Interviewer: We start with an antibody Fv against a TPR-2 domain protein from an unclassified Petsuvirus.

Target: MKAQFRITRRKLIEEMKNLRKMRAAAKGNPDMKDRYRELGERIVETQTKIDQLNVALGIPVMTNKGFAKHHGVGKVDRK

Starting design: VH: QVQLVQSGAEVKKPGSSVKVSCKAFGGIFSMFYISWVRQAPGQGLEWMGRIFVYYESGNYAQKFQGRVTLIADKSTNTAYMELSSLRSEDTAVYYCAGKLAFIPPSRNMIWGQGTMVTVSS VL: DIQMTQSPSSLSASVGDRVTITCRASQGIGAFVAWYQQKPEKAPKSLIYAALLKSSGVPSRFSGSGSGTDFTLTISSLQPEDFATYYCQQTFILPHTFGGGTKVEIK

Predicted complex (target, then binder):
Amino acid sequence: MKAQFRITRRKLIEEMKNLRKMRAAAKGNPDMKDRYRELGERIVETQTKIDQLNVALGIPVMTNKGFAKHHGVGKVDRK
Amino acid sequence: QVQLVQSGAEVKKPGSSVKVSCKAFGGIFSMFYISWVRQAPGQGLEWMGRIFVYYESGNYAQKFQGRVTLIADKSTNTAYMELSSLRSEDTAVYYCAGKLAFIPPSRNMIWGQGTMVTVSS
Amino acid sequence: DIQMTQSPSSLSASVGDRVTITCRASQGIGAFVAWYQQKPEKAPKSLIYAALLKSSGVPSRFSGSGSGTDFTLTISSLQPEDFATYYCQQTFILPHTFGGGTKVEIK
Repeated sequence: MKAQFRITRRKLIEEMKNLRKMRAAAKGNPDMKDRYRELGERIVETQTKIDQLNVALGIPVMTNKGFAKHHGVGKVDRK
Repeated sequence: QVQLVQSGAEVKKPGSSVKVSCKAFGGIFSMFYISWVRQAPGQGLEWMGRIFVYYESGNYAQKFQGRVTLIADKSTNTAYMELSSLRSEDTAVYYCAGKLAFIPPSRNMIWGQGTMVTVSS
Repeated sequence: DIQMTQSPSSLSASVGDRVTITCRASQGIGAFVAWYQQKPEKAPKSLIYAALLKSSGVPSRFSGSGSGTDFTLTISSLQPEDFATYYCQQTFILPHTFGGGTKVEIK
């Protein structure tokens, strides 16, 4: 059971790296505004899954405040 | 302590639209995923869509694409589900269900009390 | 879309019995299943998320297990208040589809 959770977690961490790279590439491009937002939501969802596996595996999770800073939610995303 | 409170029951004619509200108390509303789930009489749960409040981005089941719109109003901490072109088959209890994007001290999906929508001629 | 096949559709059991409800996904979903309890004319209540993590306030007699495609909800000693319909839901990819439900009736 836990071995399968660790494999799933590693795959999600690799997906997260790719999502962050793609989102960084779309940042500030008006032609990619919708894609930038879509990738942001994908990042949030992927991190939520990683956090759930972290709880199951006894690994510390990021707080809501840490997440907001990490993804620029709040002051950075204010228009 | 998160609580979701929905608007009251509605009776609608075929072809009309309905807009169900879901007001959130507690939590950080901008960090909620709000899902909408319906249940026809005697039937199981059917996932309709989800909105992430921060980006106001909706995702819909294909069955409802084009008929359902999910809305979040950050100023009133209220989410809305609008379903258009109503048919008798849309008669159901409609639930909103909320979950924070992160793992909070409580990782429960919090459900509203449900809103009965009856579509009859 | 991922299909969730839940079995049995209904069951009858006595107080004190061990009850097992299964859910099978049409493709691998990792650990990303949730379980809900719904009593007649009430909103669903969260029991389990991420296959095995208990939601707040859920009695210890409820447990979840599984990964990949096969998942179970177990009630170790059925209580009178456990009369309900139970649903699984995959939370791996959108749309987050539900199983068909299992109605638990006490003899």

How does it sit?

Designer: Every structure and outcome here is computed, not measured. Numbering is sequential along each chain; binder residues are called heavy or light. Heavy R50 forms salt bridges with target E41 and E45, amid aromatic side chains that cover target V44 and its surroundings. Light F32 lies against target L12, K49 and L53. We compare each variant with the parent, the best design so far.

Interviewer: Heavy P104, in CDR-H3, has no steady target contact. Is P104→R a gain, a loss or neutral?

Designer: Neutral, as predicted, so the parent stays. The arginine finds no lasting partner either, although a few contacts shift elsewhere.

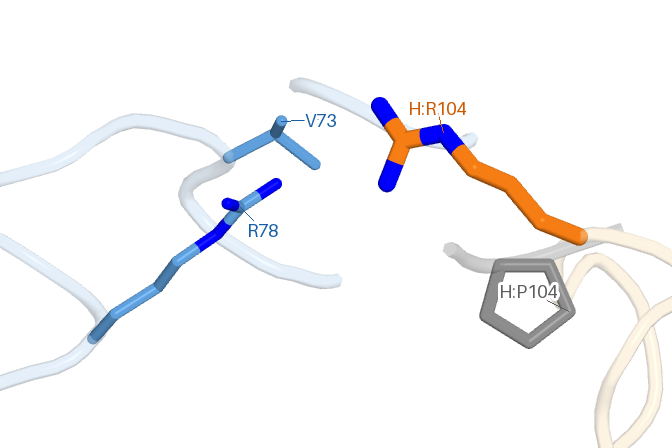
Heavy P104→R with target V73 and R78, showing the old side chain in gray, the new in orange and target residues in blue. Here and below, any dashes link polar atoms that lie close in one sampled model; the text counts only contacts that most of the models share.

Interviewer: In CDR-H2, heavy Y54 touches target V73 and hydrogen-bonds to the G74 backbone. Heavy Y55 hydrogen-bonds to target R23 and covers R37, G40 and E41. Say we make Y54→L and Y55→L: gain, loss or no real change?

Designer: A predicted loss. The leucines keep target V73, G40 and E41, but lose R37 and both hydrogen bonds. The tyrosines' reach and hydroxyls probably matter, though this pair cannot separate the two swaps.

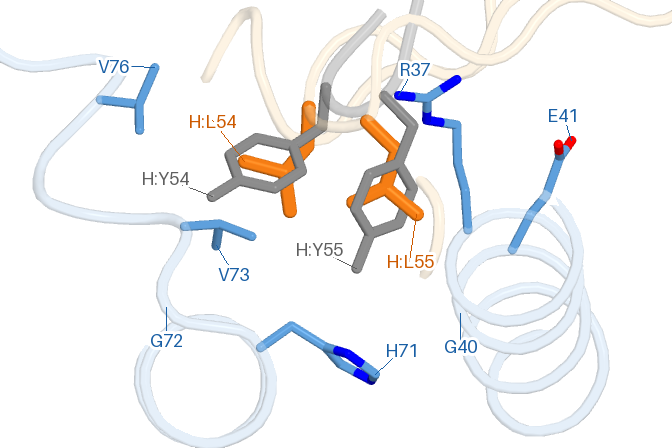
Heavy Y54→L and Y55→L with target R37, G40, E41 and V73.

Interviewer: Light F92, in CDR-L3, hydrogen-bonds through its backbone to target K49. Assume F92→D. Is binding predicted to drop?

Designer: No, it's predicted to rise, and this becomes the parent. Aspartate keeps the backbone bond and adds a salt bridge to the same lysine, which likely explains the gain.

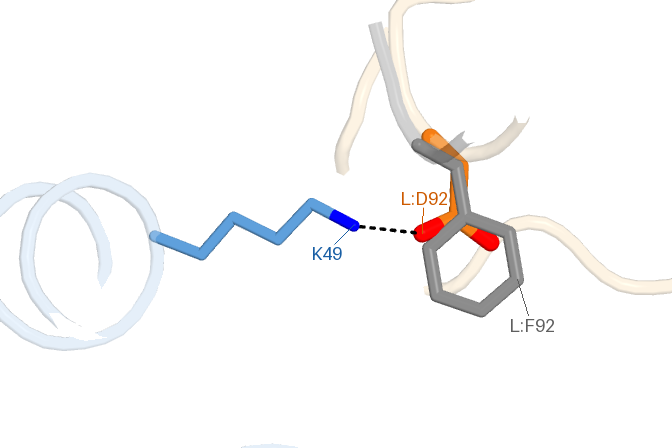
Light F92→D with target K49.

Interviewer: Heavy I28, in CDR-H1, rests against target V76. How does I28→V compare with the parent?

Designer: It matches closely in predicted affinity, so isoleucine stays. Valine touches target V73 instead, apparently trading one hydrophobic contact for another.

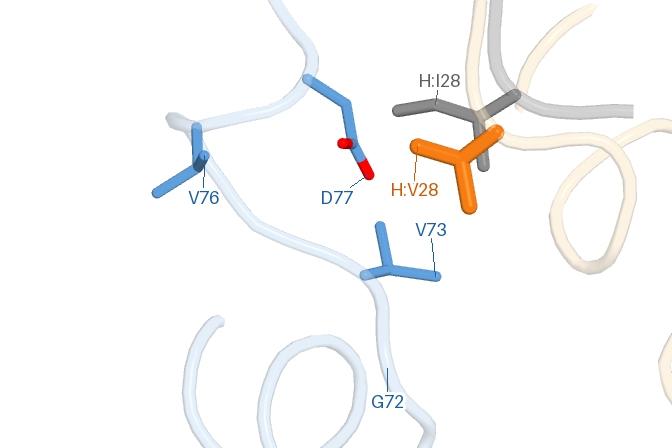
Heavy I28→V with target V73 and V76.

Interviewer: Back to heavy P104, still without a steady partner. What happens with P104→N?

Designer: Predicted binding stays put. Asparagine only grazes target N64, probably too lightly to matter.

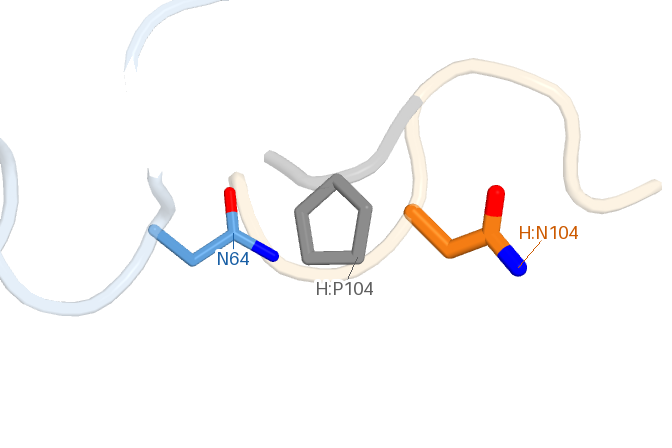
Heavy P104→N with target N64.

Interviewer: Light D92 holds target K49 by a salt bridge and a backbone hydrogen bond. How would you label D92→I?

Designer: A large predicted loss. The backbone bond survives, but the salt bridge goes. Both phenylalanine and isoleucine fare worse than aspartate here, which points to the negative charge as the useful feature.

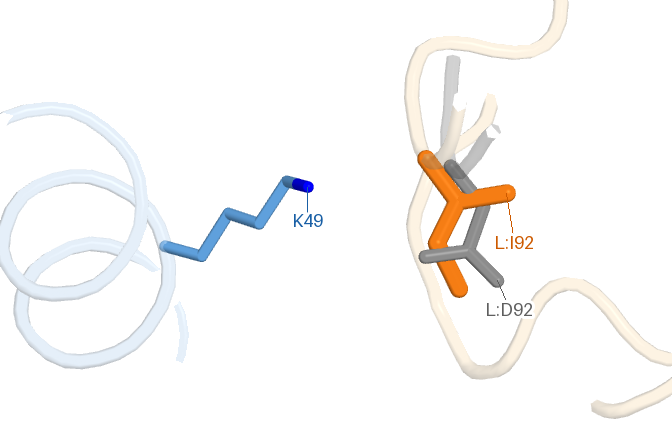
Light D92→I with target K49.

Interviewer: Light L52, in CDR-L2, leans on target F5. Say we introduce L52→P. Any change?

Designer: No real change is predicted. Proline still meets target F5, so a smaller nonpolar side chain seems sufficient. The parent keeps leucine.

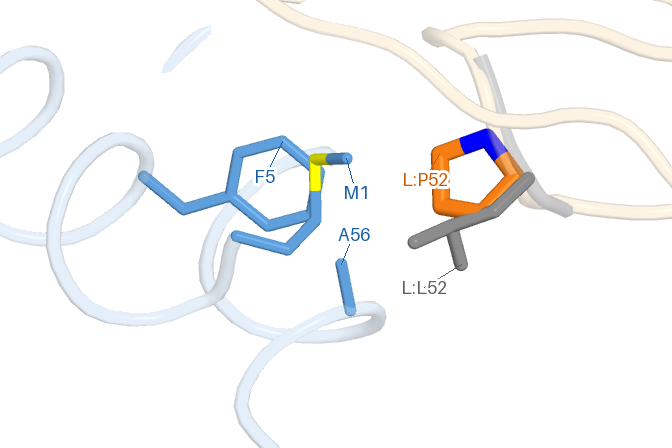
Light L52→P with target M1, F5 and A56.

Interviewer: Heavy M31, in CDR-H1, touches target V73 in this parent. Assuming M31→N, does binding drop?

Designer: No, it's predicted to rise, and the swap is carried forward. Asparagine gives up that contact and hydrogen-bonds to the backbone of target K75. A short amide plausibly suits this loop, where backbone groups are available as partners.

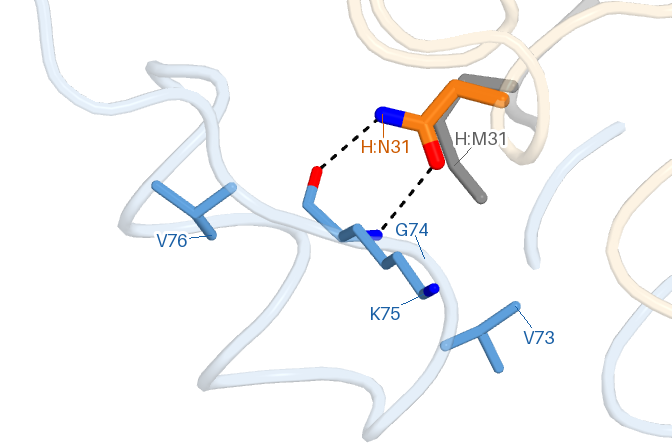
Heavy M31→N with target V73, G74, K75 and V76.

Interviewer: Heavy R50, in CDR-H2, pairs with target E41 and E45. How does R50→N compare?

Designer: It falls short of the parent in predicted affinity. Both salt bridges vanish, with no steady contact in their place. Asparagine is uncharged and probably too short for these glutamates, which sit a helical turn apart.

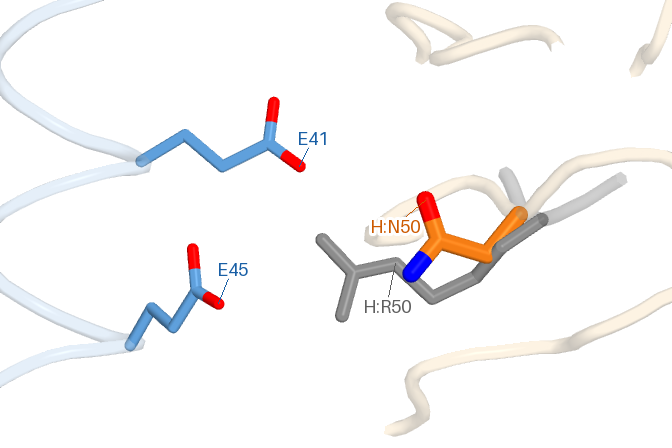
Heavy R50→N with target E41 and E45.

Interviewer: Heavy Y54 now lies against target V73 and G74, while heavy P104 just brushes target V61. What happens with Y54→P and P104→R together?

Designer: Predicted binding increases, and both enter the parent. Proline keeps target V73. Arginine lies along target Q47 and D51, forms a salt bridge with D51 and hydrogen-bonds to the M62 backbone. Nearby, heavy S106 gains a hydrogen bond to target Q52, and heavy R107 one to the target K79 backbone.

The arginine looks useful, yet alone it was neutral in the starting design. Its effect may depend on the other swaps, so neither member of this pair gets sole credit.

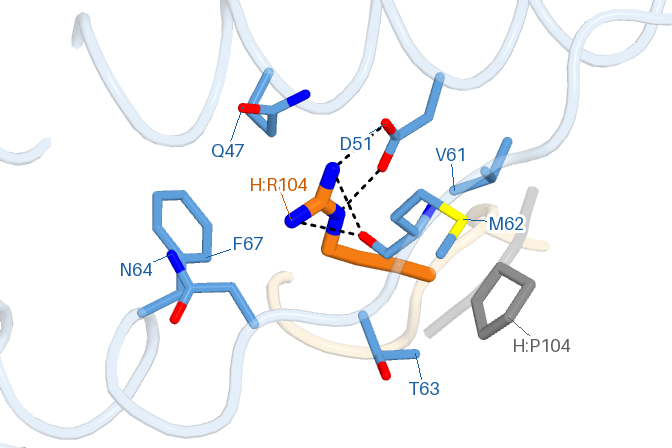
Heavy P104→R with target Q47, D51, V61 and M62.

Interviewer: Heavy S57, in CDR-H2, hydrogen-bonds to target E41. Is S57→T a gain, a loss or neutral?

Designer: Neutral in the prediction. Threonine also carries a hydroxyl and keeps the bond, while its extra methyl seems to add nothing. Serine stays.

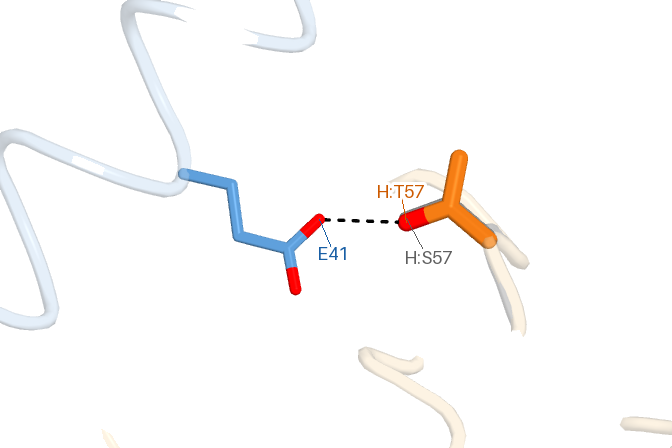
Heavy S57→T with target E41.

Interviewer: Heavy R104 engages target Q47, D51 and M62. Light F32, in CDR-L1, nestles among target T8, L12, K49 and L53. Say we combine heavy R104→N and light F32→Y: gain, loss or no real change?

Designer: A predicted loss. Asparagine holds none of the arginine's contacts. Tyrosine loses target T8, keeps the others and hydrogen-bonds to the K49 backbone. The missing arginine is a plausible cause, but the tyrosine may contribute.

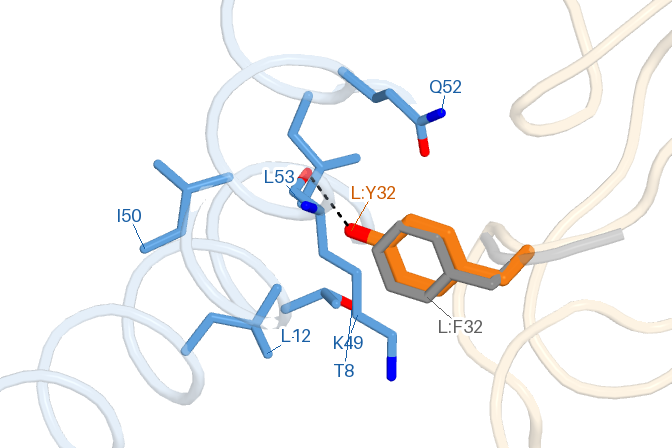
Light F32→Y with target T8, L12, K49 and L53.

Interviewer: Heavy R107, in CDR-H3, hydrogen-bonds to the backbone of target K79. Assume R107→S. Should binding drop?

Designer: No, it's predicted to stay level, and the parent stands. Serine makes no steady contact, suggesting that this bond to the target's very end is dispensable.

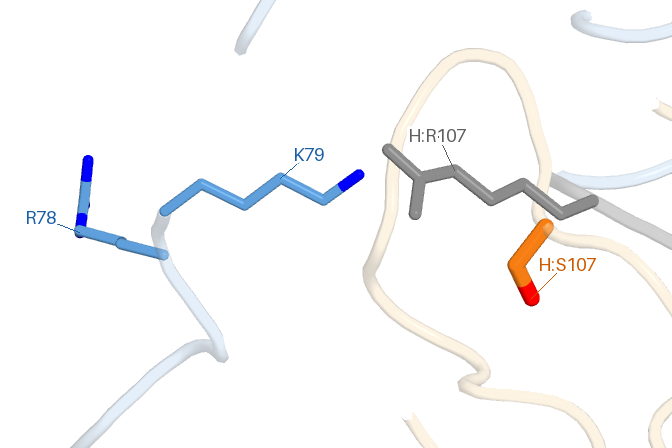
Heavy R107→S with target R78 and K79.

Interviewer: Heavy P54 touches target V73. How does P54→L measure up?

Designer: It closely matches the parent in predicted affinity, so proline stays. Leucine touches the same valine. That tolerance hints that the earlier double leucine variant suffered from losing heavy Y55, although its parent was different.

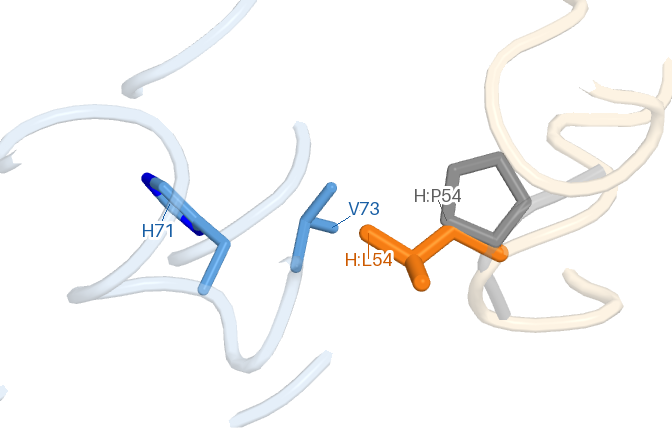
Heavy P54→L with target H71 and V73.

Interviewer: Heavy K99, in CDR-H3, only skims target T48, and light A50, in CDR-L2, sits against target Q52. What happens with heavy K99→H plus light A50→I?

Designer: Predicted binding decreases sharply. Histidine has no steady contact, and isoleucine still meets target Q52. Elsewhere, heavy Y55 loses target H71 and heavy F102 loses target V76. The local contacts don't explain so large a drop; either swap might disturb the wider fit.

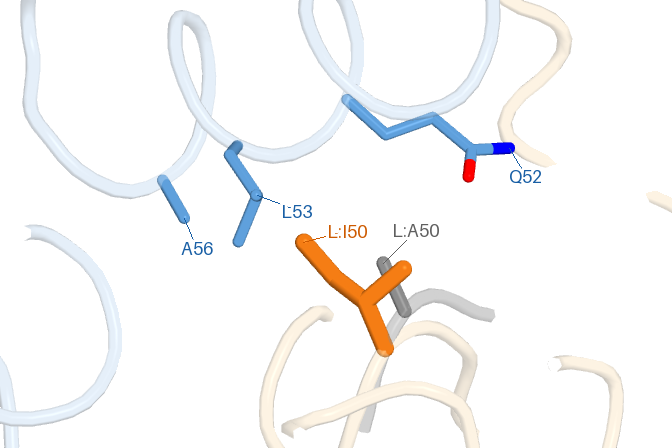
Light A50→I with target Q52, L53 and A56.

Interviewer: Light F32 contacts target T8, L12, K49 and L53, and light L52 contacts target F5 and A56. How would you label F32→L with L52→M?

Designer: A large predicted loss. Methionine preserves the contacts at its position, but the new leucine reaches only target K49. Losing the broad aromatic ring is the likelier cause, though no variant isolates it.

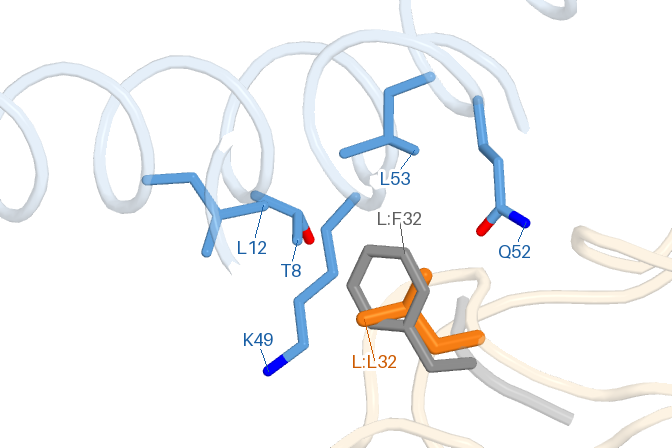
Light F32→L with target T8, L12, K49 and L53.

Interviewer: Heavy R50 still bridges target E41 and E45. Say we make R50→K. Gain, loss or no real change?

Designer: No real change is predicted, and arginine stays. Lysine keeps both salt bridges. Set beside the asparagine variant, this suggests that a long, positively charged side chain is what counts.

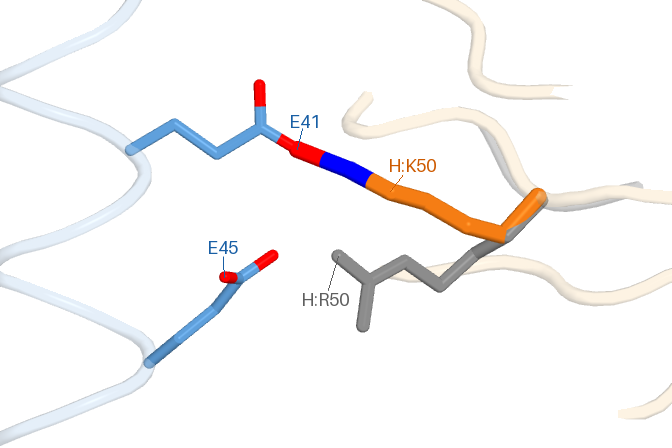
Heavy R50→K with target E41 and E45.

Interviewer: Which design comes out best overall?

Designer: The one carrying light F92→D and heavy M31→N, Y54→P and P104→R. It is predicted to bind far better than the start, and its interface is modelled with confidence.

Final design: VH: QVQLVQSGAEVKKPGSSVKVSCKAFGGIFSNFYISWVRQAPGQGLEWMGRIFVPYESGNYAQKFQGRVTLIADKSTNTAYMELSSLRSEDTAVYYCAGKLAFIRPSRNMIWGQGTMVTVSS VL: DIQMTQSPSSLSASVGDRVTITCRASQGIGAFVAWYQQKPEKAPKSLIYAALLKSSGVPSRFSGSGSGTDFTLTISSLQPEDFATYYCQQTDILPHTFGGGTKVEIK

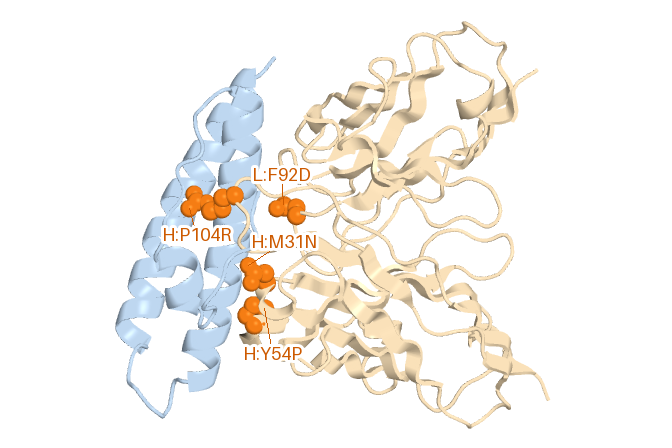
The whole final complex, with the target in pale blue, the binder in pale orange and side chains that differ from the start as orange spheres.

Interviewer: So what does this target want from a binder?

Designer: The predictions favor matched charges: aspartate at light 92 for target K49, arginine or lysine at heavy 50 for target E41 and E45, and probably arginine at heavy 104 for target D51, though that gain appears only alongside heavy Y54→P. They also favor asparagine at heavy 31 for the target K75 backbone.

Aromatic rings appear to carry much of the remaining interface. Paired swaps support keeping light F32 and heavy Y55, while heavy F102, never swapped, covers a patch including target V44, F67 and V73. There is latitude for proline or leucine at heavy 54 and light 52, and serine or threonine at heavy 57.

The predictions argue against hydrophobic residues at light 92, a short neutral one at heavy 50, and combinations that replace light F32 or heavy Y55 with leucine. They also disfavor heavy R104→N with light F32→Y and, strongly, heavy K99→H with light A50→I.